# Side-chain changes in a minibinder against a bacterial peptidylprolyl isomerase

The target was a bacterial peptidylprolyl isomerase.

Target sequence: MQSTPVRIENLMKVRLNIKTADAEHHDVVGTPFTFIYGVGLEGITPFEKALFGKSIGDRIHMEIPATAHCETLGHLELPIGEQTGILAPRTLEITVTDISRPADREVVKAMAGGSSCSDCGCGCGAH

Starting binder sequence: SKQAEELASEIISVYNLINNLIVRIQVFGDPDTKKAKRELRELLKMLDEIEGKQKEKDEVVDLLLSYSRKRISNFLKKLDRIDEEMRRNN

Structure prediction before any mutation:
């Protein structure tokens, strides 16, 4: 008997498949992106707001104004670029591929990484 | 240490309560900023109580306390700005 489907909520470990939205779905090759929900120091980002309550298999289309990447992605902009190679996207097609409960240690590590920036600045990697 | 892990788990539980409050405001649009401020102050008290249980310094526990307090401070500033905008529009 299957258990109740899990939904994205605070402190869940979320894995996504992300691609630019111009491709057809059957020919789509996306790239995985994994993060822990809700650990950003500035609150819930607009990117995360769109994901709240979604389940595995759900698809999300997101449009990002050209000048609003830092505002929309917040602390996730650099990790997205590093894990997927997607830079300055205008549109994203997102599929939720996994949701799991992280160990407390993983949560602590995500918080430490989010608060321990040695540079000053946003979205450039030269803080 | 086992005690640091237990305190860390307690702080993460409080952090989740902070996040639930933030989601209530930012995702679900609850307009009651006065209630939110009261709840954030209560969460600060919970963090103080956990800190009082700490018998020896631990870097992870200290990081979690500092991070959680900073998150509360940041969100209180956002709620203050919401209140200021409401006064100016009236």
């Amino acid at each position: 008997m299957q258990s109740t489907p899990v939904r994205i909520e605070n402190l869940m470990k979320v894995r996504l498949n992300i691609k630019t939205a111009d491709a057809e779905h059957h020919d789509v090759v996306g790239t995985p992106f994994t993060f822990i929900y809700g650990v950003g120091l500035e609150g819930i980002t607009p990117f995360e707001k769109a994901l709240f309550g979604k389940s595995i298999g759900d698809r999300i289309h997101m449009e990002i104004p050209a000048t609003a990447h830092c505002e929309t992605l917040g602390h996730l902009e650099l990790p997205i670029g590093e894990q997927t190679g997607i830079l300055a996207p205008r549109t994203l097609e997102i599929t939720v591929t996994d949701i799991s409960r992280p160990a407390d240690r993983e949560v602590v590590k995500a918080m430490a990484g989010g608060s321990s920036c040695s540079d000053c600045g946003c979205g450039c990697g030269a803080h | 240490s086992k005690q640091a892990e237990e305190l860390a788990s307690e702080i993460i539980s409080v952090y989740n309560l902070i996040n639930n409050l933030i989601v209530r405001i930012q995702v679900f649009g609850d307009p009651d900023t006065k209630k939110a401020k009261r709840e954030l102050r209560e969460l600060l008290k919970m963090l103080d109580e956990i800190e009082g249980k700490q018998k020896e310094k631990d870097e992870v526990v200290d990081l979690l306390l500092s991070y959680s307090r900073k998150r509360i401070s940041n969100f209180l500033k956002k709620l203050d700005r919401i209140d200021e905008e409401m006064r100016r529009n009236n």

All structures and outcomes below were predicted by computer, and none was confirmed by experiment.

## 1. L63F

L63, on the binder's third helix, only grazed target A112. With phenylalanine there, the variant ranked far higher and became the incumbent. F63 lay against V108, M111 and A112 on a target helix, so the larger ring probably covered a nonpolar patch that leucine had hardly reached.

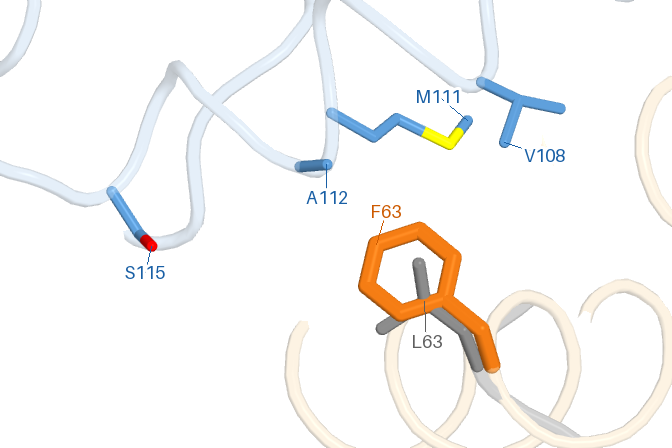
L63F with target V108, M111, A112 and S115, showing the old side chain in gray, the new one in orange and target residues in blue. Throughout, dashed lines are the polar contacts of just the one model drawn; only those that persist from model to model count as bonds in the text.

## 2. V27W

V27, on the binder's first helix, rested against target K49 and F52. Tryptophan was predicted to be harmful, so valine stayed. W27 touched target I44, P46 and K49 but left F52, and binder N19 and Q26 each lost a backbone hydrogen bond. The bulky ring may have nudged the helix out of place.

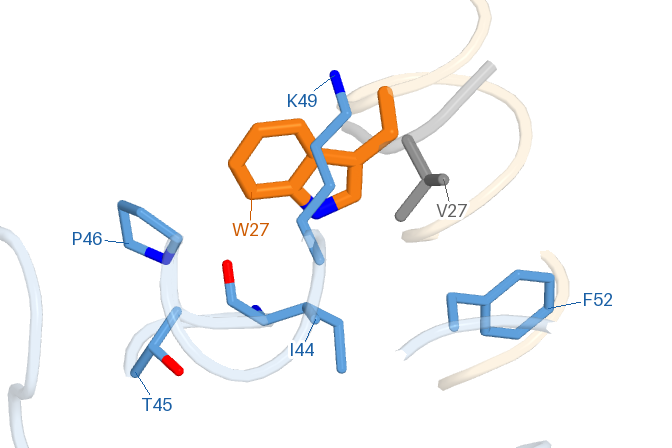
V27W with target I44, P46, K49 and F52.

## 3. V27K+F63I+Y67M

Binder V27 touched target K49 and F52, while binder F63 covered the target helix. Binder Y67 met target L41 and M111 and hydrogen-bonded to the G40 backbone. The combination ranked far lower and was dropped. The binder could not be placed reliably on the target, so no contacts were available to explain the result or single out a mutation.

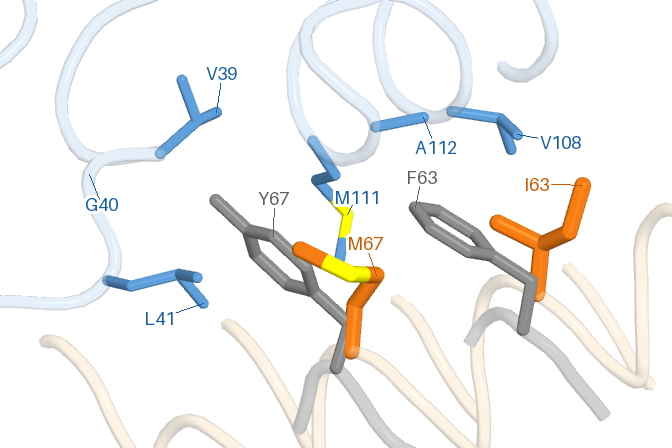
Y67M and F63I with target G40, L41, V108, M111 and A112.

## 4. N16S

N16, on the binder's first helix, leaned on target L11. Serine made a poorer predicted binder and was not kept. S16 scarcely reached that leucine, and binder I22 lost contact with target I44. Serine was probably too short for the site, since even a polar residue such as asparagine can contribute through packing.

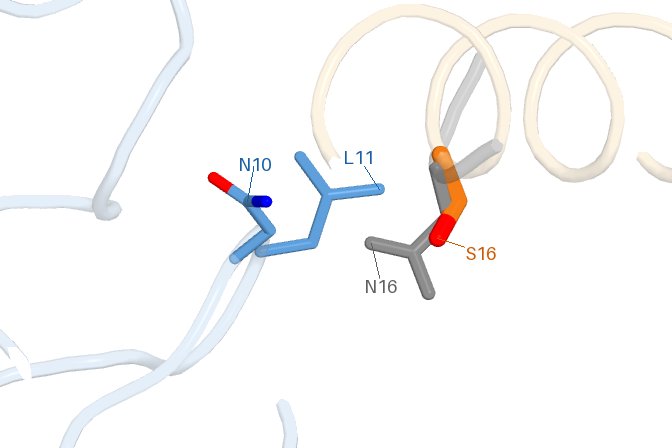
N16S beside target N10 and L11.

## 5. R71W

R71, on the binder's third helix, hydrogen-bonded to the backbone of G38, G40 and G43 in a target loop. The tryptophan variant ranked lower, leaving the incumbent in place. W71 lay against target G40, L41 and G43 but kept only the bond to G40. A rigid ring with one donor seemed less suited to this exposed backbone than a flexible chain with several.

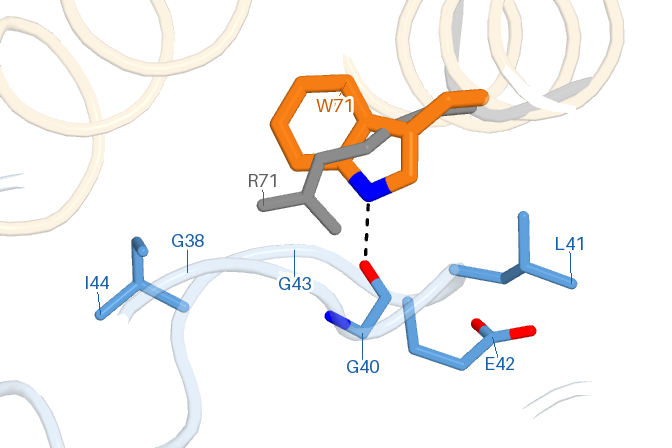
R71W with target G38, G40, L41 and G43.

## 6. I22T

I22, on the binder's first helix, contacted target G43 and I44. Threonine was predicted to be helpful and joined F63 in the incumbent. T22 touched only I44 of that pair. Elsewhere, binder I12 reached target V107, and binder Y15 exchanged its hydrogen bond to the target G38 backbone for bonds to V39 and G40. The smaller residue may have let the helix settle differently.

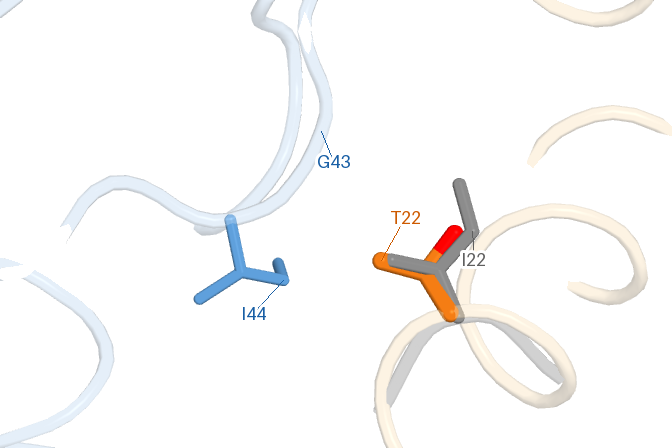
I22T next to target G43 and I44.

## 7. Y15Q+V27I+F63I

Binder Y15 bonded to the target backbone at V39 and G40 and touched V39 and M111. Binder V27 now only brushed target K49 and F52, while binder F63 covered target V108, M111 and A112. This variant ranked lower and was set aside.

Q15 touched target L11 and M111 without those bonds, I27 met target F52, and I63 retained only target A112. Losing two aromatic rings plausibly mattered, but the mutations' effects could not be separated.

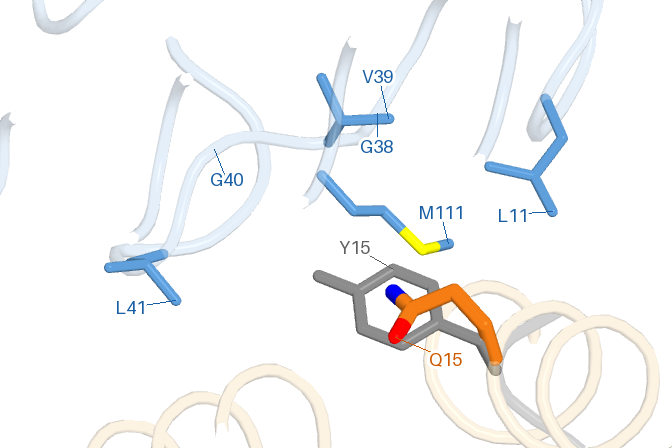
Y15Q with target L11, V39, G40 and M111.

## 8. Y15T+V23Y+R71F

Binder Y15 and R71 both hydrogen-bonded to the target loop's backbone, and binder V23 sat against target F52. The result was a much poorer predicted binder, and the incumbent stood. T15 and F71 still touched the target but made no such bonds. Y23 bonded to target N10 and spread over Y37, I44 and F52. The added contacts may have meant crowding, or may simply have failed to offset the lost bonds.

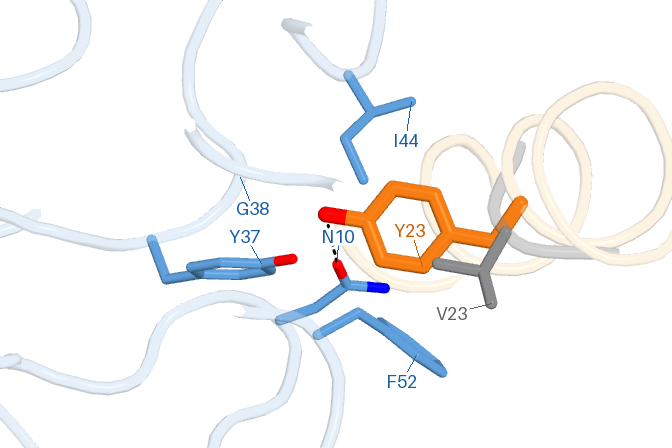
V23Y with target N10, Y37, I44 and F52.

## 9. N19L+T22I+R71K

Binder N19 touched and hydrogen-bonded to target N10 and G38. Binder T22 touched target I44, while binder R71 met target L41 and bonded to the G40 backbone. Together the mutations ranked higher, and all three passed into the incumbent, undoing I22T.

L19 gave up the bond to target G38 but added packing against L11. I22 regained target G43, and K71 bonded to the target backbone at G38, G40 and G43. Better nonpolar packing and a fuller hold on the loop could both have contributed.

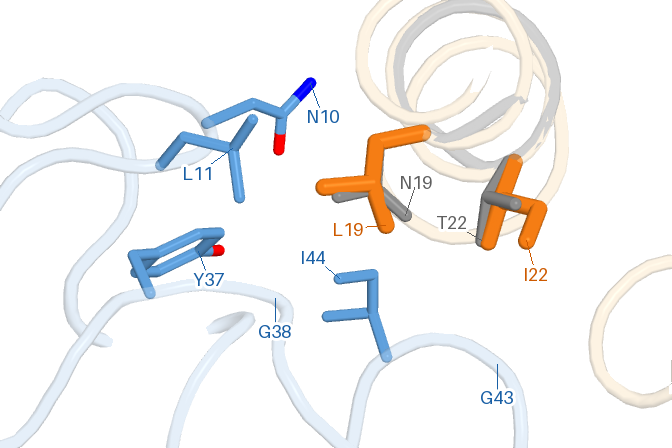
N19L and T22I with target N10, L11, G38, G43 and I44.

## 10. S9E+Y15L+V27I

Binder S9 skimmed target D104, and binder V27 touched target K49 and F52. Binder Y15 met target L11 and M111 and bonded to the G38 backbone. The set was predicted to be harmful and was discarded. E9 put a negative charge near the negative target D104, L15 kept only target M111, and I27 kept only target F52. Repulsion and lost contacts were both plausible causes.

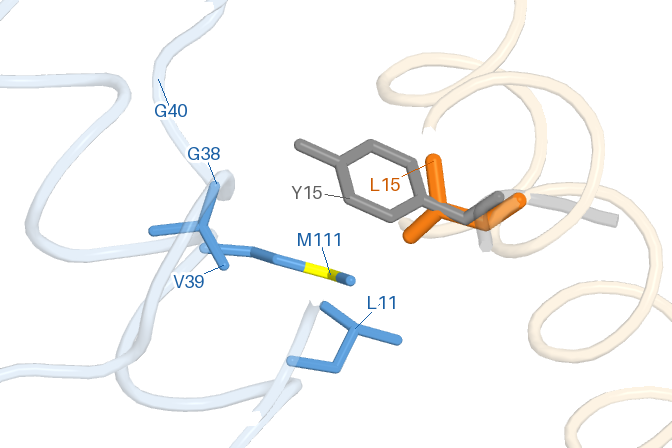
Y15L with target L11, G38 and M111.

## 11. Y67N

Y67, on the binder's third helix, lay against target G40, L41 and M111 and bonded to the G40 backbone. Asparagine left the ranking about the same, and the incumbent kept tyrosine. N67 made only glancing contact with the target, but binder K78 gained a bond to the target E42 backbone. Such adjustments may have compensated for the missing ring.

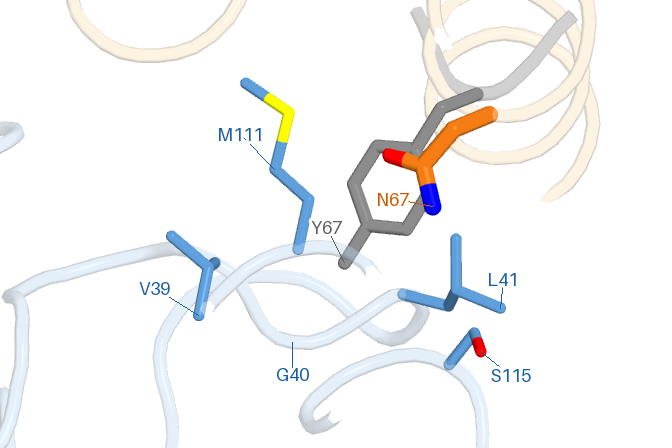
Y67N with target G40, L41, M111 and S115.

## 12. F28L

F28, on the binder's first helix, touched target F52. Leucine was predicted to be harmless, though it was not adopted. L28 had no persistent contact with the target, which suggested that the meeting of the two aromatic rings had contributed little.

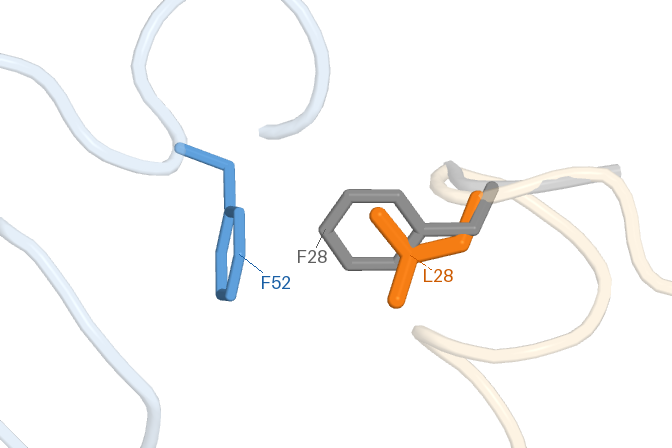
F28L beside target F52.

## 13. K71R

Binder K71 bonded to the target backbone at G38, G40 and G43 and lay along G40, L41 and G43. Restoring arginine lowered the ranking, so lysine stayed. R71 lost target G43, and binder N74 lost its hydrogen bond and packing with target E42. Both side chains are positive, so lysine's compact tip probably fitted the loop better. This single reversal supported a role for R71K in variant 9.

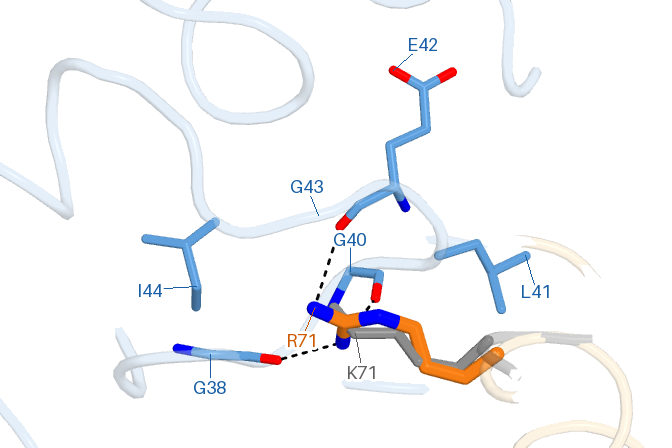
K71R with target G38, G40, E42 and G43.

## 14. L19F+F28D+N74Y

Binder L19 nestled against target N10, L11 and G38, and binder F28 touched target F52. Binder N74 hydrogen-bonded to target E42 and the L41 backbone. The variant ranked far below the incumbent and was dropped.

F19 left target L11 and G38 for Y37 and F52, D28 made no lasting contact, and Y74 touched its target partners without bonding to them. Binder N20 also lost its bond to target N10. The two new rings may have disrupted the fit, although neither was tested alone.

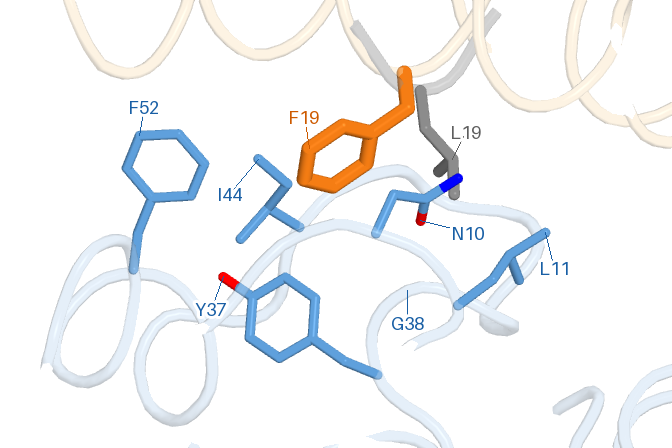
L19F with target N10, L11, Y37, G38 and F52.

## 15. N16I+V60A+K78R

Binder N16 touched target L11, binder V60 touched target V108, and binder K78 had no stable partner. The ranking hardly moved, and the incumbent was retained. I16 preserved the contact with target L11, while A60 and R78 made no consistent contact. Unless opposing effects cancelled, position 16 seemed to need reach more than polarity, and V60 mattered little.

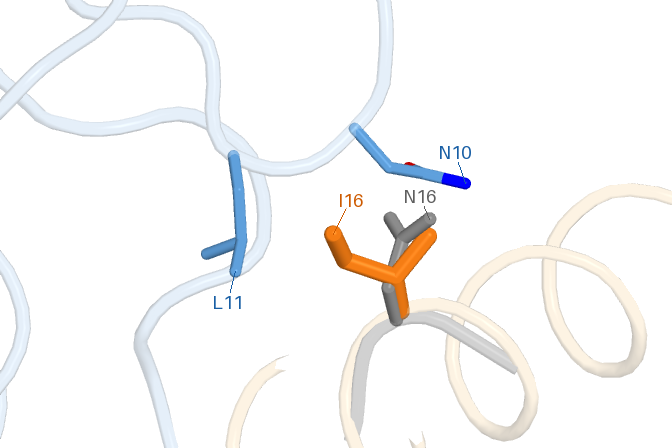
N16I beside target N10 and L11.

## 16. Y15H

Binder Y15 bridged target L11 and M111 and bonded to the G38 backbone. Histidine gave a comparable predicted binder but did not replace tyrosine. H15 retained only target M111, implying that the hydrogen bond and the leucine contact were dispensable, at least with a small aromatic ring in place.

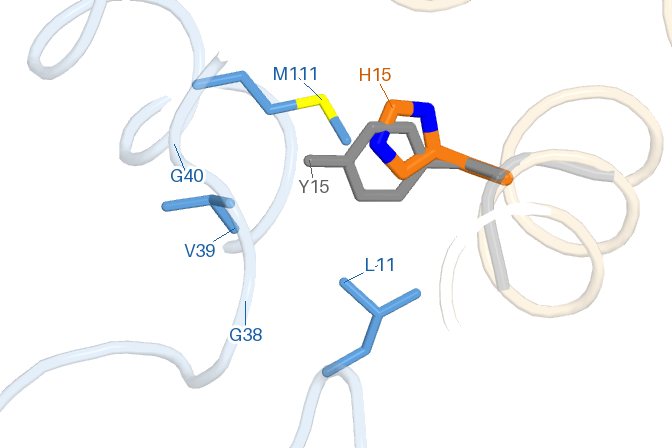
Y15H with target L11, G38 and M111.

## 17. Y15F

This mutation removed the hydroxyl from binder Y15, which had bonded to target G38 while the ring touched L11 and M111. It was predicted to be harmless, and the incumbent stayed. F15 packed against target L11, V39 and M111 without a hydrogen bond, again suggesting that the hydroxyl added little.

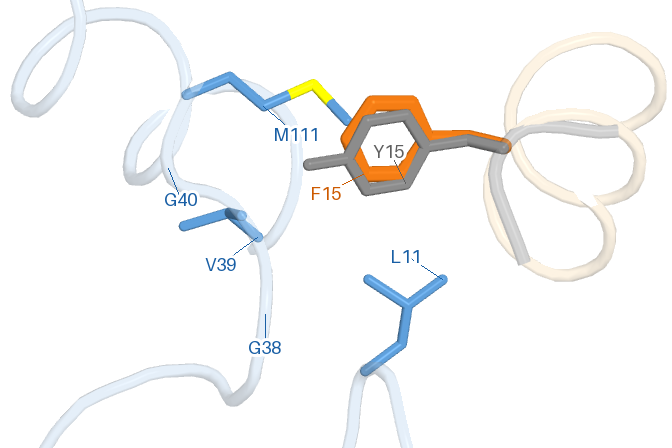
Y15F with target L11, G38, V39 and M111.

## 18. L19N+V23Y+V60F

Binder L19 contacted target N10, L11 and G38, binder V23 met target I44 and F52, and binder V60 touched target V108. The combination was predicted to be very harmful and was rejected.

N19 bonded to target N10 and G38 but lost L11, Y23 added a bond to target N10, and F60 extended to target R105. Both variants containing V23Y ranked far lower, hinting that tyrosine was too large there, but each carried other mutations too.

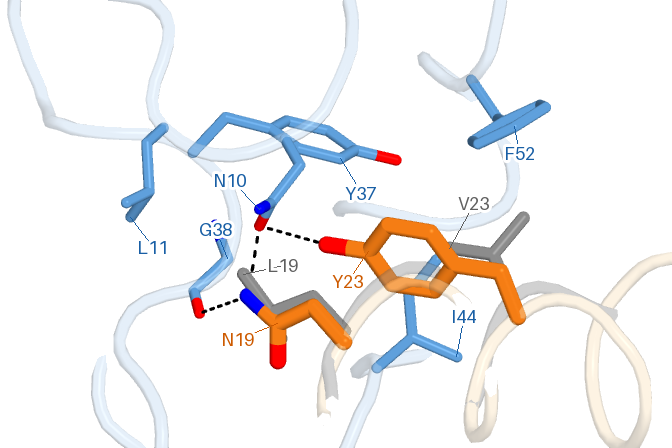
L19N and V23Y with target N10, L11, G38, I44 and F52.

## The final design and what the predictions favored

Variant 9 was the best overall. It differed from the start by N19L+L63F+R71K and ranked far above it.

Final binder sequence: SKQAEELASEIISVYNLILNLIVRIQVFGDPDTKKAKRELRELLKMLDEIEGKQKEKDEVVDFLLSYSRKKISNFLKKLDRIDEEMRRNN

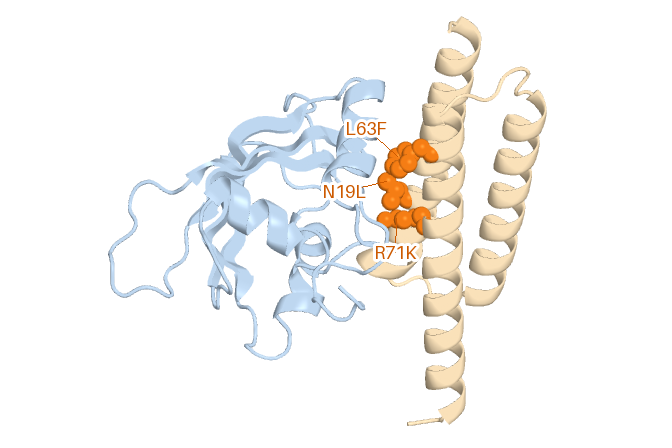
The whole final complex, with the target pale blue, the binder pale orange and side chains that differ from the start as orange spheres.

The clearest preferences lay on the binder's third helix. The predictions favored phenylalanine at 63, to cover target V108, M111 and A112, and lysine at 71, to hydrogen-bond to the backbone of the target's glycine-rich loop. Arginine at 71 ranked below lysine, and tryptophan below arginine. Binder N74 added bonds to the same loop, though its contribution was never isolated.

On the binder's first helix, the predictions favored a residue at 16 long enough to reach target L11, and accepted tyrosine, phenylalanine or histidine at 15. Modest aliphatic side chains at 19, 23 and 27 lined the target surface from L11 to I44 and F52, although the evidence for 19 and 23 came only from combined mutations. At 22, threonine outranked isoleucine in the only direct comparison, even though the final design carried isoleucine. The rings of binder F28 and Y67 could each be replaced with little predicted effect.

The predictions argued against serine at binder position 16 and tryptophan at 27 or 71. More tentatively, they disfavored large rings at 19, 23 and 74, nonaromatic residues at 15, isoleucine at 63, and a negative charge facing target D104.